Student: How does a nanobody grip a site where aromatic rings lie among charged side chains and exposed backbone? That is the problem posed by this acetolactate synthase from Rhodobacterales.

The target sequence is: MHLSDVLLDNNPGELWVRFRFIAPKIGSDIGRIGYDVASVDMEHLCQTLAVTYVAKYELDAARVVISLSDRPIEFGRTSPDATQFFEAYRLEQSRCIWEGL

The starting nanobody is: QVKLEESGGGLVQAGGSLRLSCAASGRTSDIYRMGWFRQTPGKERELVAAIIVKYGYTHYADSVKGRFTISRDNAKSTVYLQMNSLKPEDTAVYYCAALDQVTEATYWGPGTQVTVSS

This is the structural model for those sequences.
Amino acid sequence: MHLSDVLLDNNPGELWVRFRFIAPKIGSDIGRIGYDVASVDMEHLCQTLAVTYVAKYELDAARVVISLSDRPIEFGRTSPDATQFFEAYRLEQSRCIWEGL
Amino acid sequence: QVKLEESGGGLVQAGGSLRLSCAASGRTSDIYRMGWFRQTPGKERELVAAIIVKYGYTHYADSVKGRFTISRDNAKSTVYLQMNSLKPEDTAVYYCAALDQVTEATYWGPGTQVTVSS
């Protein structure tokens, strides 16, 4: 798994910082990493890498988005054959808070 | 645009069951997650249950685990909340929500009242 891109996205009307990862092992099949494991990894990436990045660059981020894809996919697109998981977190005092959305 | 319509709310005695439905219409092909939130007067909405519609993974609030089940019928663009062993504390307005993966907009239904009497 590797970080492929960091996007500063103001299109939602507030700053969302998107950390986009390629994670070739995610999927629904036997021997693949499913969402139950991937969701723990995404929360960990938010709490470690994303919080550090936002602090380092002094970003006023309303949300952090962690996304995983098993293959390269352009931002703003989906693919029926790709496995893609993502979560959005609100940052509060350097903590990533999942609100269920 | 996505429109959500809830149904199935009502009055039920404690220990009873209800099944809520939420039908999505419009541009539904990029919906990533659907779920149910609830709100009592004077409190913030709280998550009850959610499902990632393409993959079927579910999440439940601790207060409803073992009693509520979220499910989907992707052919109908519909999610269901089966609510069993209802308690007076479950009394709330229940809102369906949908998260679109492409626009990342959250769409909300108008809500349906669930009232659990003792």

Tutor: It has to cover the rings without leaving polar groups buried and unpartnered. Every structure and effect here is a model's prediction, with no binding measurements behind it. Numbering runs sequentially along each chain, not by an antibody scheme, and each trial is compared with the best design so far, the parent sequence.

Student: What happens with leucine 99 to glutamine, in CDR3?

Tutor: It comes out far ahead in the prediction and enters the parent sequence. Leucine touches the target's Phe86, while glutamine also reaches the target's Leu101, and the binder's Tyr32 gains contact with the target's Phe85. An amide may suit this spot better than pure hydrocarbon, though no new hydrogen bond explains the gain.

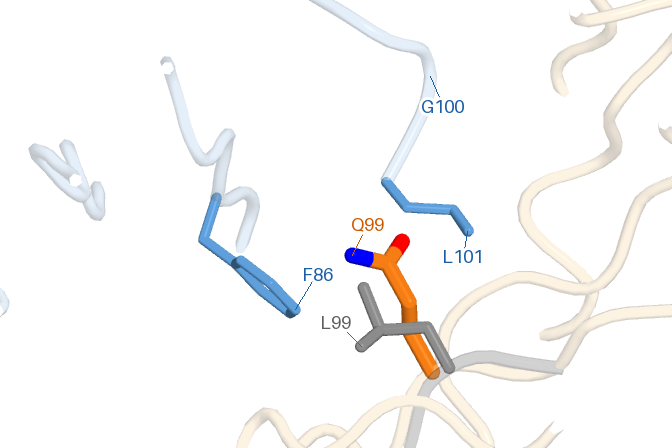
Leucine 99 to glutamine near the target's Phe86 and Leu101, with the old side chain gray, the new one orange and target residues blue. These views use one predicted model apiece and draw its polar contacts as dashes; the text counts only contacts that most of the models share.

Student: And glutamate 104 to serine, in the same loop?

Tutor: That is expected to help, and it is kept. Glutamate forms a salt bridge with the target's Arg18 beside Phe75 and Phe86. Serine hydrogen-bonds to Arg18 and rests against Trp16 and Phe86, while the backbone of the binder's Thr103 also engages Arg18. A small hydroxyl plausibly sits among these rings more easily than a charge.

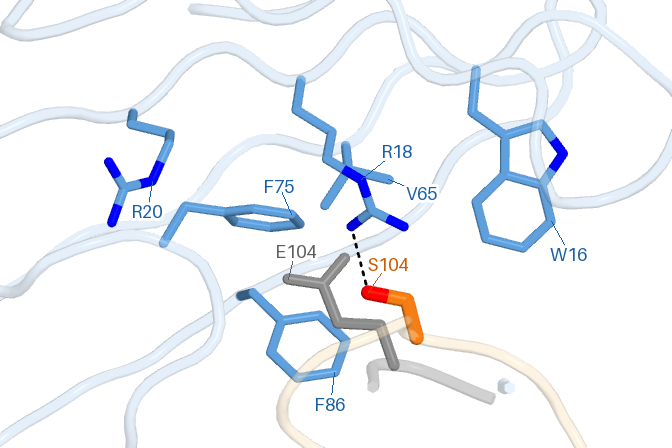
Glutamate 104 to serine beside the target's Trp16, Arg18, Phe75 and Phe86.

Student: What about tyrosine 32 to glutamine, in CDR1?

Tutor: The prediction puts it far behind. Tyrosine lies against the target's Phe85 and Phe86 and hydrogen-bonds to the Phe86 backbone. Glutamine merely touches Phe86, which suggests that the ring and its hydroxyl work together.

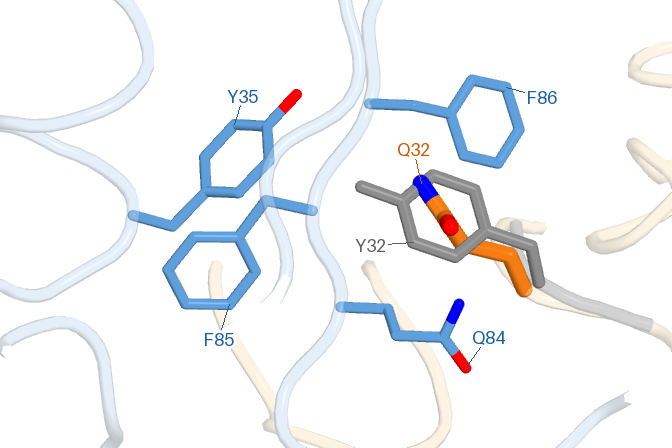
Tyrosine 32 to glutamine near the target's Phe85 and Phe86.

Student: Suppose we combine tyrosine 32 to threonine with two CDR2 substitutions, tyrosine 55 to glutamate and histidine 59 to leucine?

Tutor: Together they are expected to hurt badly. Thr32 keeps only its contact with the target's Phe86. Glu55 gains a salt bridge to the target's Arg32 but gives up tyrosine's contact with Thr83 and its bond to the Gln84 backbone. Leu59 touches the target's Trp98, as histidine does. This trial cannot divide the blame.

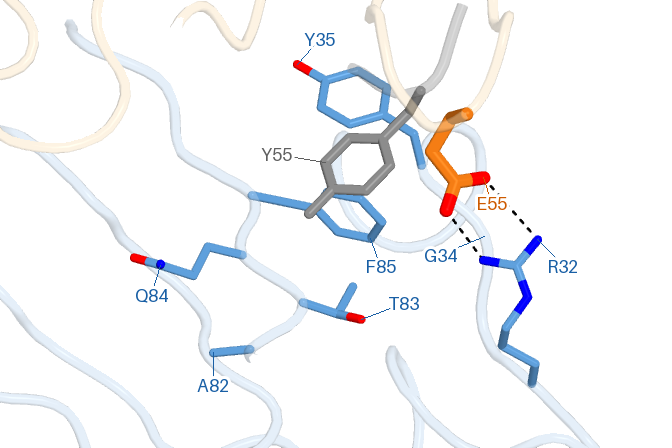
Tyrosine 55 to glutamate among the target's Arg32, Tyr35, Gln84 and Phe85.

Student: In CDR3, how about glutamine 101 to methionine, valine 102 to leucine and serine 104 to methionine?

Tutor: The set comes out behind in the prediction. Met101 trades a hydrogen bond with the target's Gln84 for contact with Thr78 and Phe86, and Leu102 reaches beyond Gly76 to Arg77 and Thr78. Met104 meets Val65, Phe86 and Glu87 but leaves Trp16 and Arg18. The added packing may not repay the lost hydrogen bonds.

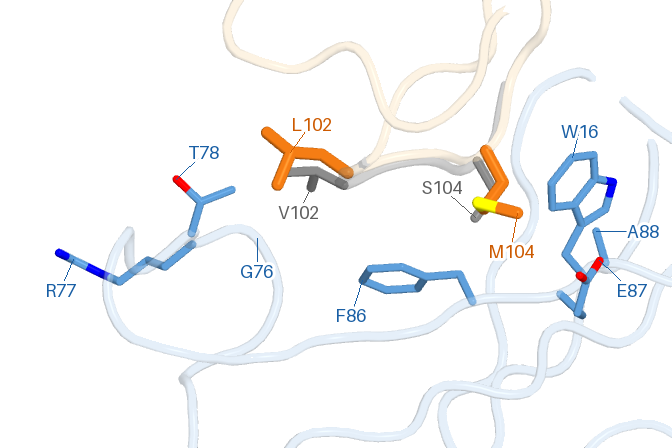
Serine 104 to methionine and valine 102 to leucine, with the target's Trp16, Gly76, Thr78 and Phe86.

Student: And serine 104 to arginine?

Tutor: It falls far behind in the prediction. Arginine still touches the target's Trp16 and Phe86, but the bond to Arg18 disappears and the nanobody shifts. A bulky positive group probably sits poorly beside another arginine.

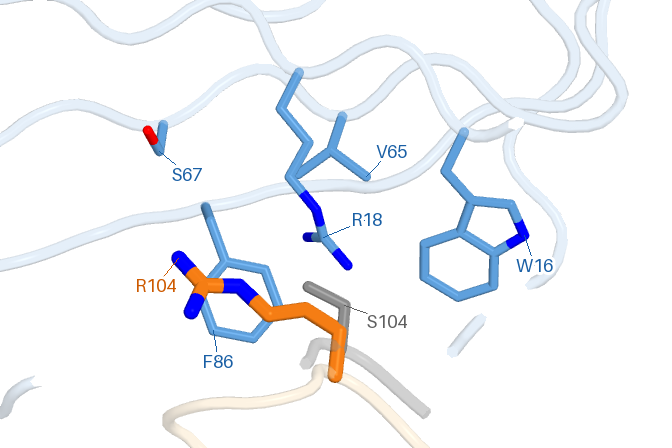
Serine 104 to arginine near the target's Trp16, Arg18 and Phe86.

Student: What does arginine 33 to glutamate do in CDR1?

Tutor: It is expected to hurt severely, and the model cannot place the nanobody reliably. Arginine forms a salt bridge with the target's Glu87, hydrogen-bonds to Tyr35 and the Gly100 backbone, and touches Leu101. Reversing the charge presumably turns attraction to Glu87 into repulsion.

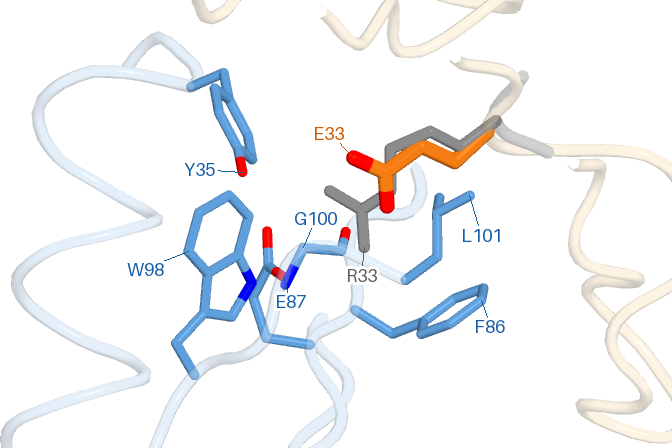
Arginine 33 to glutamate, laid onto the parent's pose near the target's Tyr35, Glu87 and Gly100.

Student: Threonine 103 to leucine, in CDR3?

Tutor: The prediction is about level, so threonine stays. This residue bonds to the target's Arg18 through its backbone, which leucine can do equally well. An added contact with Phe75 brings no evident benefit.

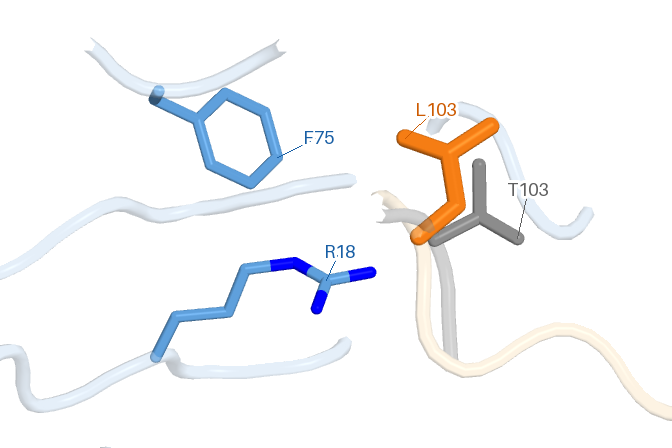
Threonine 103 to leucine beside the target's Arg18 and Phe75.

Student: What about tyrosine 32 to threonine alone?

Tutor: A large loss is predicted. Threonine touches the target's Phe86, but its hydroxyl seems too short to replace tyrosine's backbone bond, and the Phe85 contact goes too. This substitution could by itself account for the earlier combination that included it.

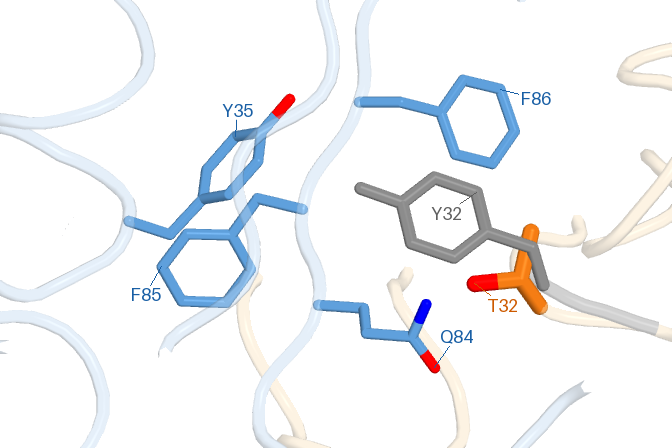
Tyrosine 32 to threonine near the target's Phe85 and Phe86.

Student: And glutamine 99 to glutamate?

Tutor: That is expected to hurt. Both touch the target's Phe86 and Leu101, so the contacts do not explain it. Their shapes are similar, which points to the cost of holding a charge against nonpolar neighbours.

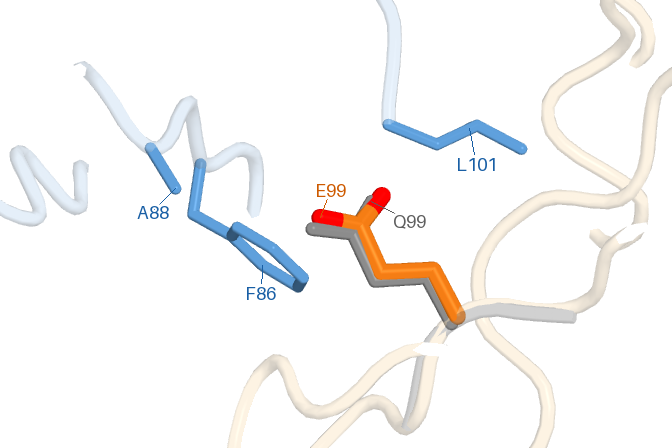
Glutamine 99 to glutamate beside the target's Phe86 and Leu101.

Student: How does tyrosine 55 to arginine fare?

Tutor: It comes out behind in the prediction. Tyrosine covers the target's Thr83 and Phe85 and bonds to the Gln84 backbone. Arginine offers a hydrogen bond to Thr83 instead, and brings positive charge close to the target's Arg32. Both lost packing and repulsion may contribute.

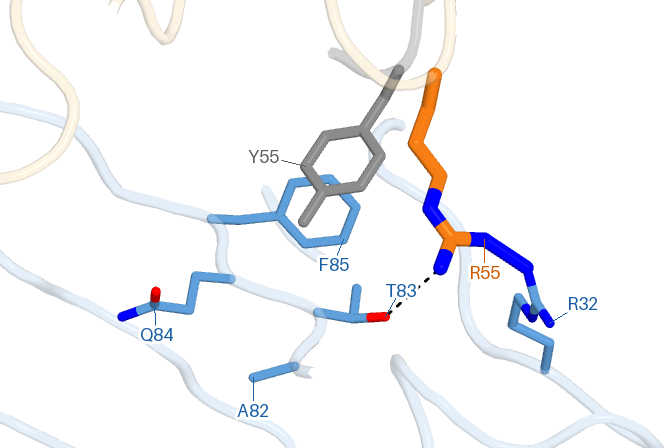
Tyrosine 55 to arginine near the target's Arg32, Thr83 and Phe85.

Student: Take tyrosine 32 to tryptophan, tyrosine 55 to asparagine and valine 102 to asparagine together.

Tutor: They land far behind in the prediction. Trp32 covers the target's Phe85 and Phe86 but lacks the backbone bond, and Asn55 has no lasting contact. Asn102 stays by the target's Gly76 and adds a hydrogen bond to Thr78. The missing tyrosines are plausible causes, though neither is isolated here.

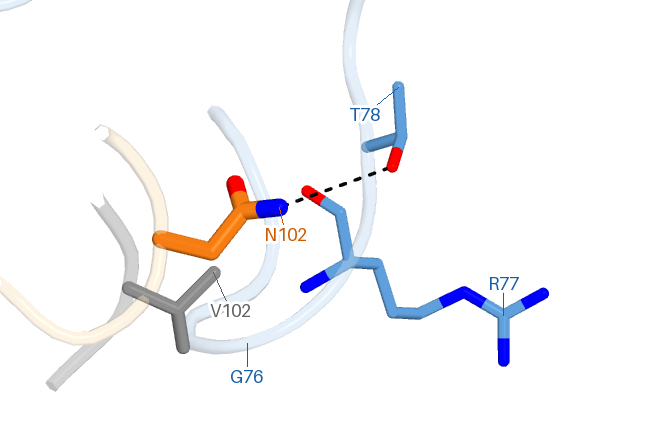
Valine 102 to asparagine beside the target's Gly76, Arg77 and Thr78.

Student: What of tyrosine 57 to valine in CDR2, with alanine 97 to tyrosine and threonine 103 to glutamine in CDR3?

Tutor: The prediction hardly moves, and the parent sequence stands. Val57 keeps the target's Tyr35 but loses Phe85, and Gln103 retains the backbone bond to Arg18. Where alanine only grazes the target's Leu101, Tyr97 lies against it and bonds to the Gly100 backbone, contacts that the binder's Arg33 gives up. Gains and losses may cancel.

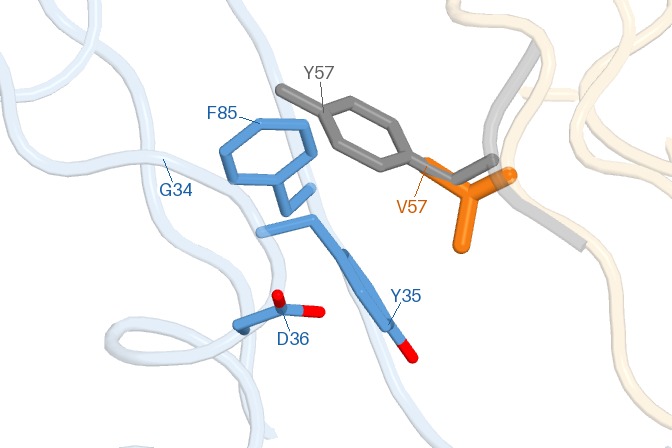
Tyrosine 57 to valine near the target's Gly34, Tyr35 and Phe85.

Student: Aspartate 100 to histidine, in CDR3?

Tutor: It is expected to make little difference and is not kept. Either side chain only brushes the target's Phe86, so its chemistry probably matters little to the interface.

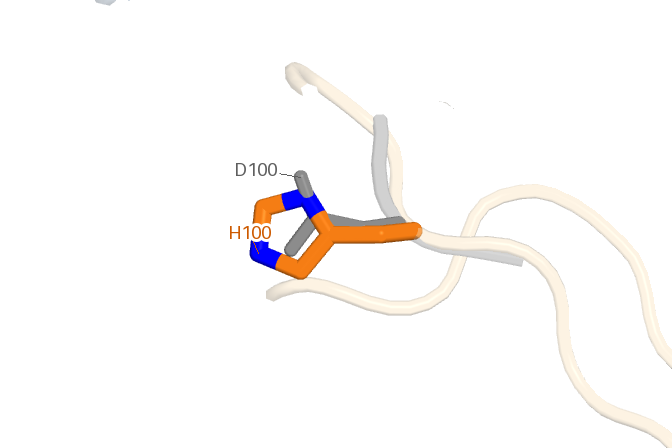
Aspartate 100 to histidine, with no target residue close enough to be drawn.

Student: Now tyrosine 32 to arginine and glycine 35 to proline in CDR1, plus alanine 97 to tyrosine?

Tutor: These come out far behind, with no dependable placement in the prediction. The ring that covers the target's Phe85 and Phe86 is gone. The binder's Gly35 and Ala97 only graze the target's Leu101, but proline could distort the nanobody's own backbone. The effects cannot be separated.

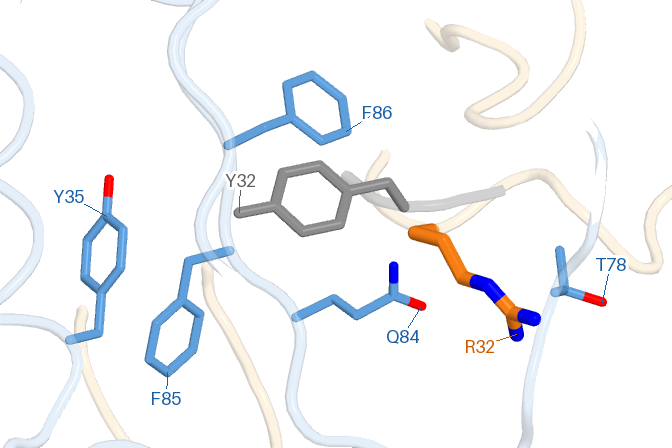
Tyrosine 32 to arginine, laid onto the parent's pose near the target's Phe85 and Phe86.

Student: What about arginine 33 to serine?

Tutor: It is expected to hurt, though less than glutamate does. Serine loses the links to the target's Glu87, Tyr35 and Gly100 and scarcely reaches Leu101. That ordering fits the idea that removing the attraction costs something and reversing it costs more.

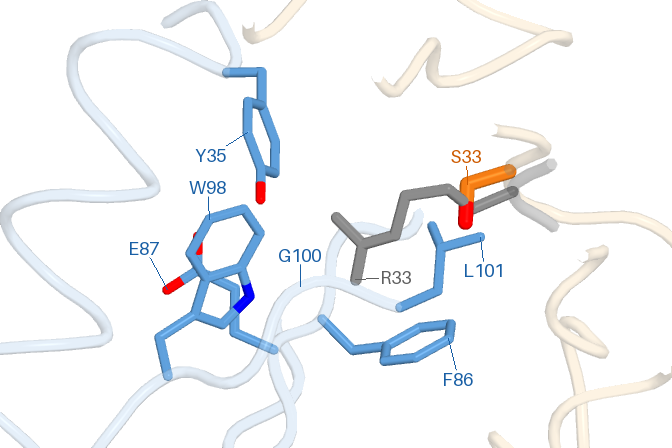
Arginine 33 to serine near the target's Tyr35, Glu87 and Leu101.

Student: And in CDR3, glutamine 101 to leucine, valine 102 to isoleucine and alanine 105 to leucine?

Tutor: This group comes out ahead in the prediction and joins the parent sequence. The binder's Leu101 replaces a hydrogen bond to the target's Gln84 with packing against Gln84 and Phe86. Ile102 touches Thr78 as well as Gly76, and Leu105 meets Pro12 and Trp16, where alanine only skims Trp16. Unlike the methionine combination, this adds nonpolar contact while sparing Ser104. That may explain the gain, but no single substitution can claim it.

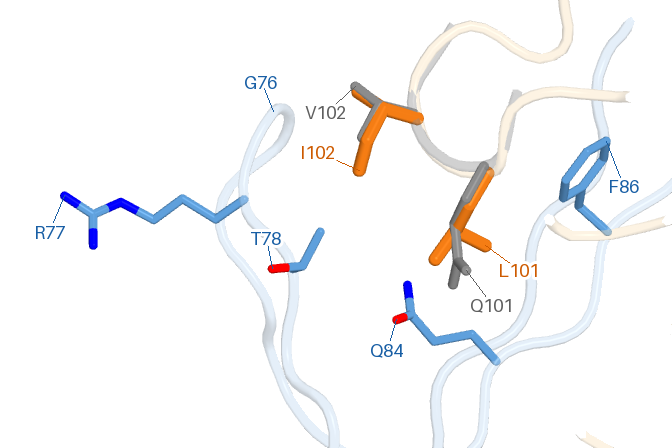
Valine 102 to isoleucine and glutamine 101 to leucine beside the target's Gly76, Thr78, Gln84 and Phe86.

Student: How about arginine 33 to tryptophan, with isoleucine 52 to arginine and tyrosine 57 to arginine in CDR2?

Tutor: They are expected to hurt greatly, and the model finds no convincing arrangement. The salt bridge to the target's Glu87 is removed, and Ile52 and Tyr57, which both rest on the target's Tyr35, become charged. Any of these could contribute.

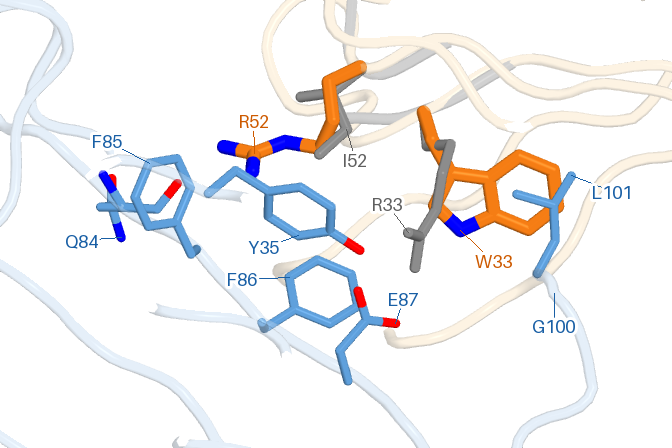
Arginine 33 to tryptophan and isoleucine 52 to arginine, laid onto the parent's pose near the target's Tyr35, Phe85 and Glu87.

Student: And tyrosine 32 to isoleucine?

Tutor: The prediction places it far behind. Isoleucine touches the target's Phe86 but loses Phe85 and the backbone bond, so being hydrophobic is apparently not enough.

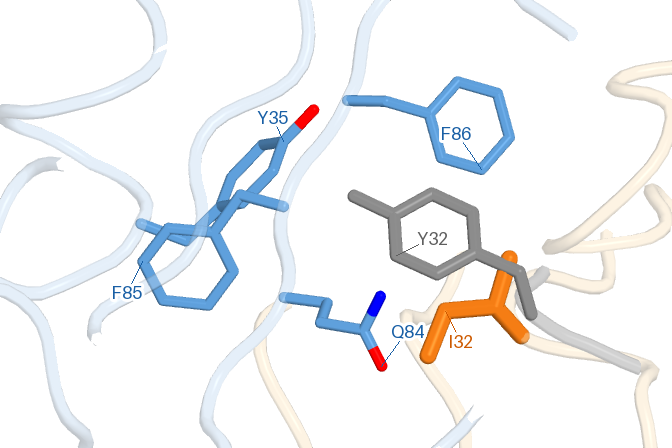
Tyrosine 32 to isoleucine near the target's Phe85 and Phe86.

Student: Which design is best overall?

Tutor: The one carrying Gln99, Leu101, Ile102, Ser104 and Leu105. It comes out far ahead of the start, with a confidently predicted interface.

Its sequence is: QVKLEESGGGLVQAGGSLRLSCAASGRTSDIYRMGWFRQTPGKERELVAAIIVKYGYTHYADSVKGRFTISRDNAKSTVYLQMNSLKPEDTAVYYCAAQDLITSLTYWGPGTQVTVSS

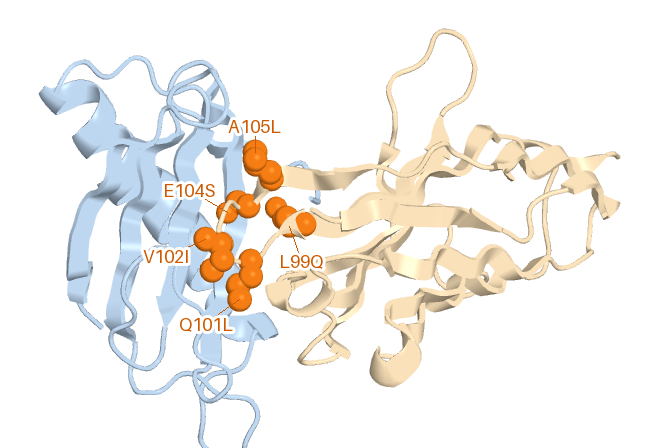
The whole final complex, with the target pale blue, the binder pale orange and side chains that differ from the start as orange spheres.

Student: So what does this target want from a binder?

Tutor: The predictions favor tyrosines at binder positions 32 and 55, covering the target's Phe85 region and hydrogen-bonding to that strand's backbone, with arginine at 33 facing Glu87. In CDR3 they favor a neutral amide at 99, a small hydroxyl at 104 beside the target's Arg18 and, as a group, branched nonpolar side chains at 101, 102 and 105. Positions 100 and 103 look tolerant. They argue against replacing Tyr32, placing negative charge at 33 or 99, and putting arginine at 55 or 104, next to the target's own arginines.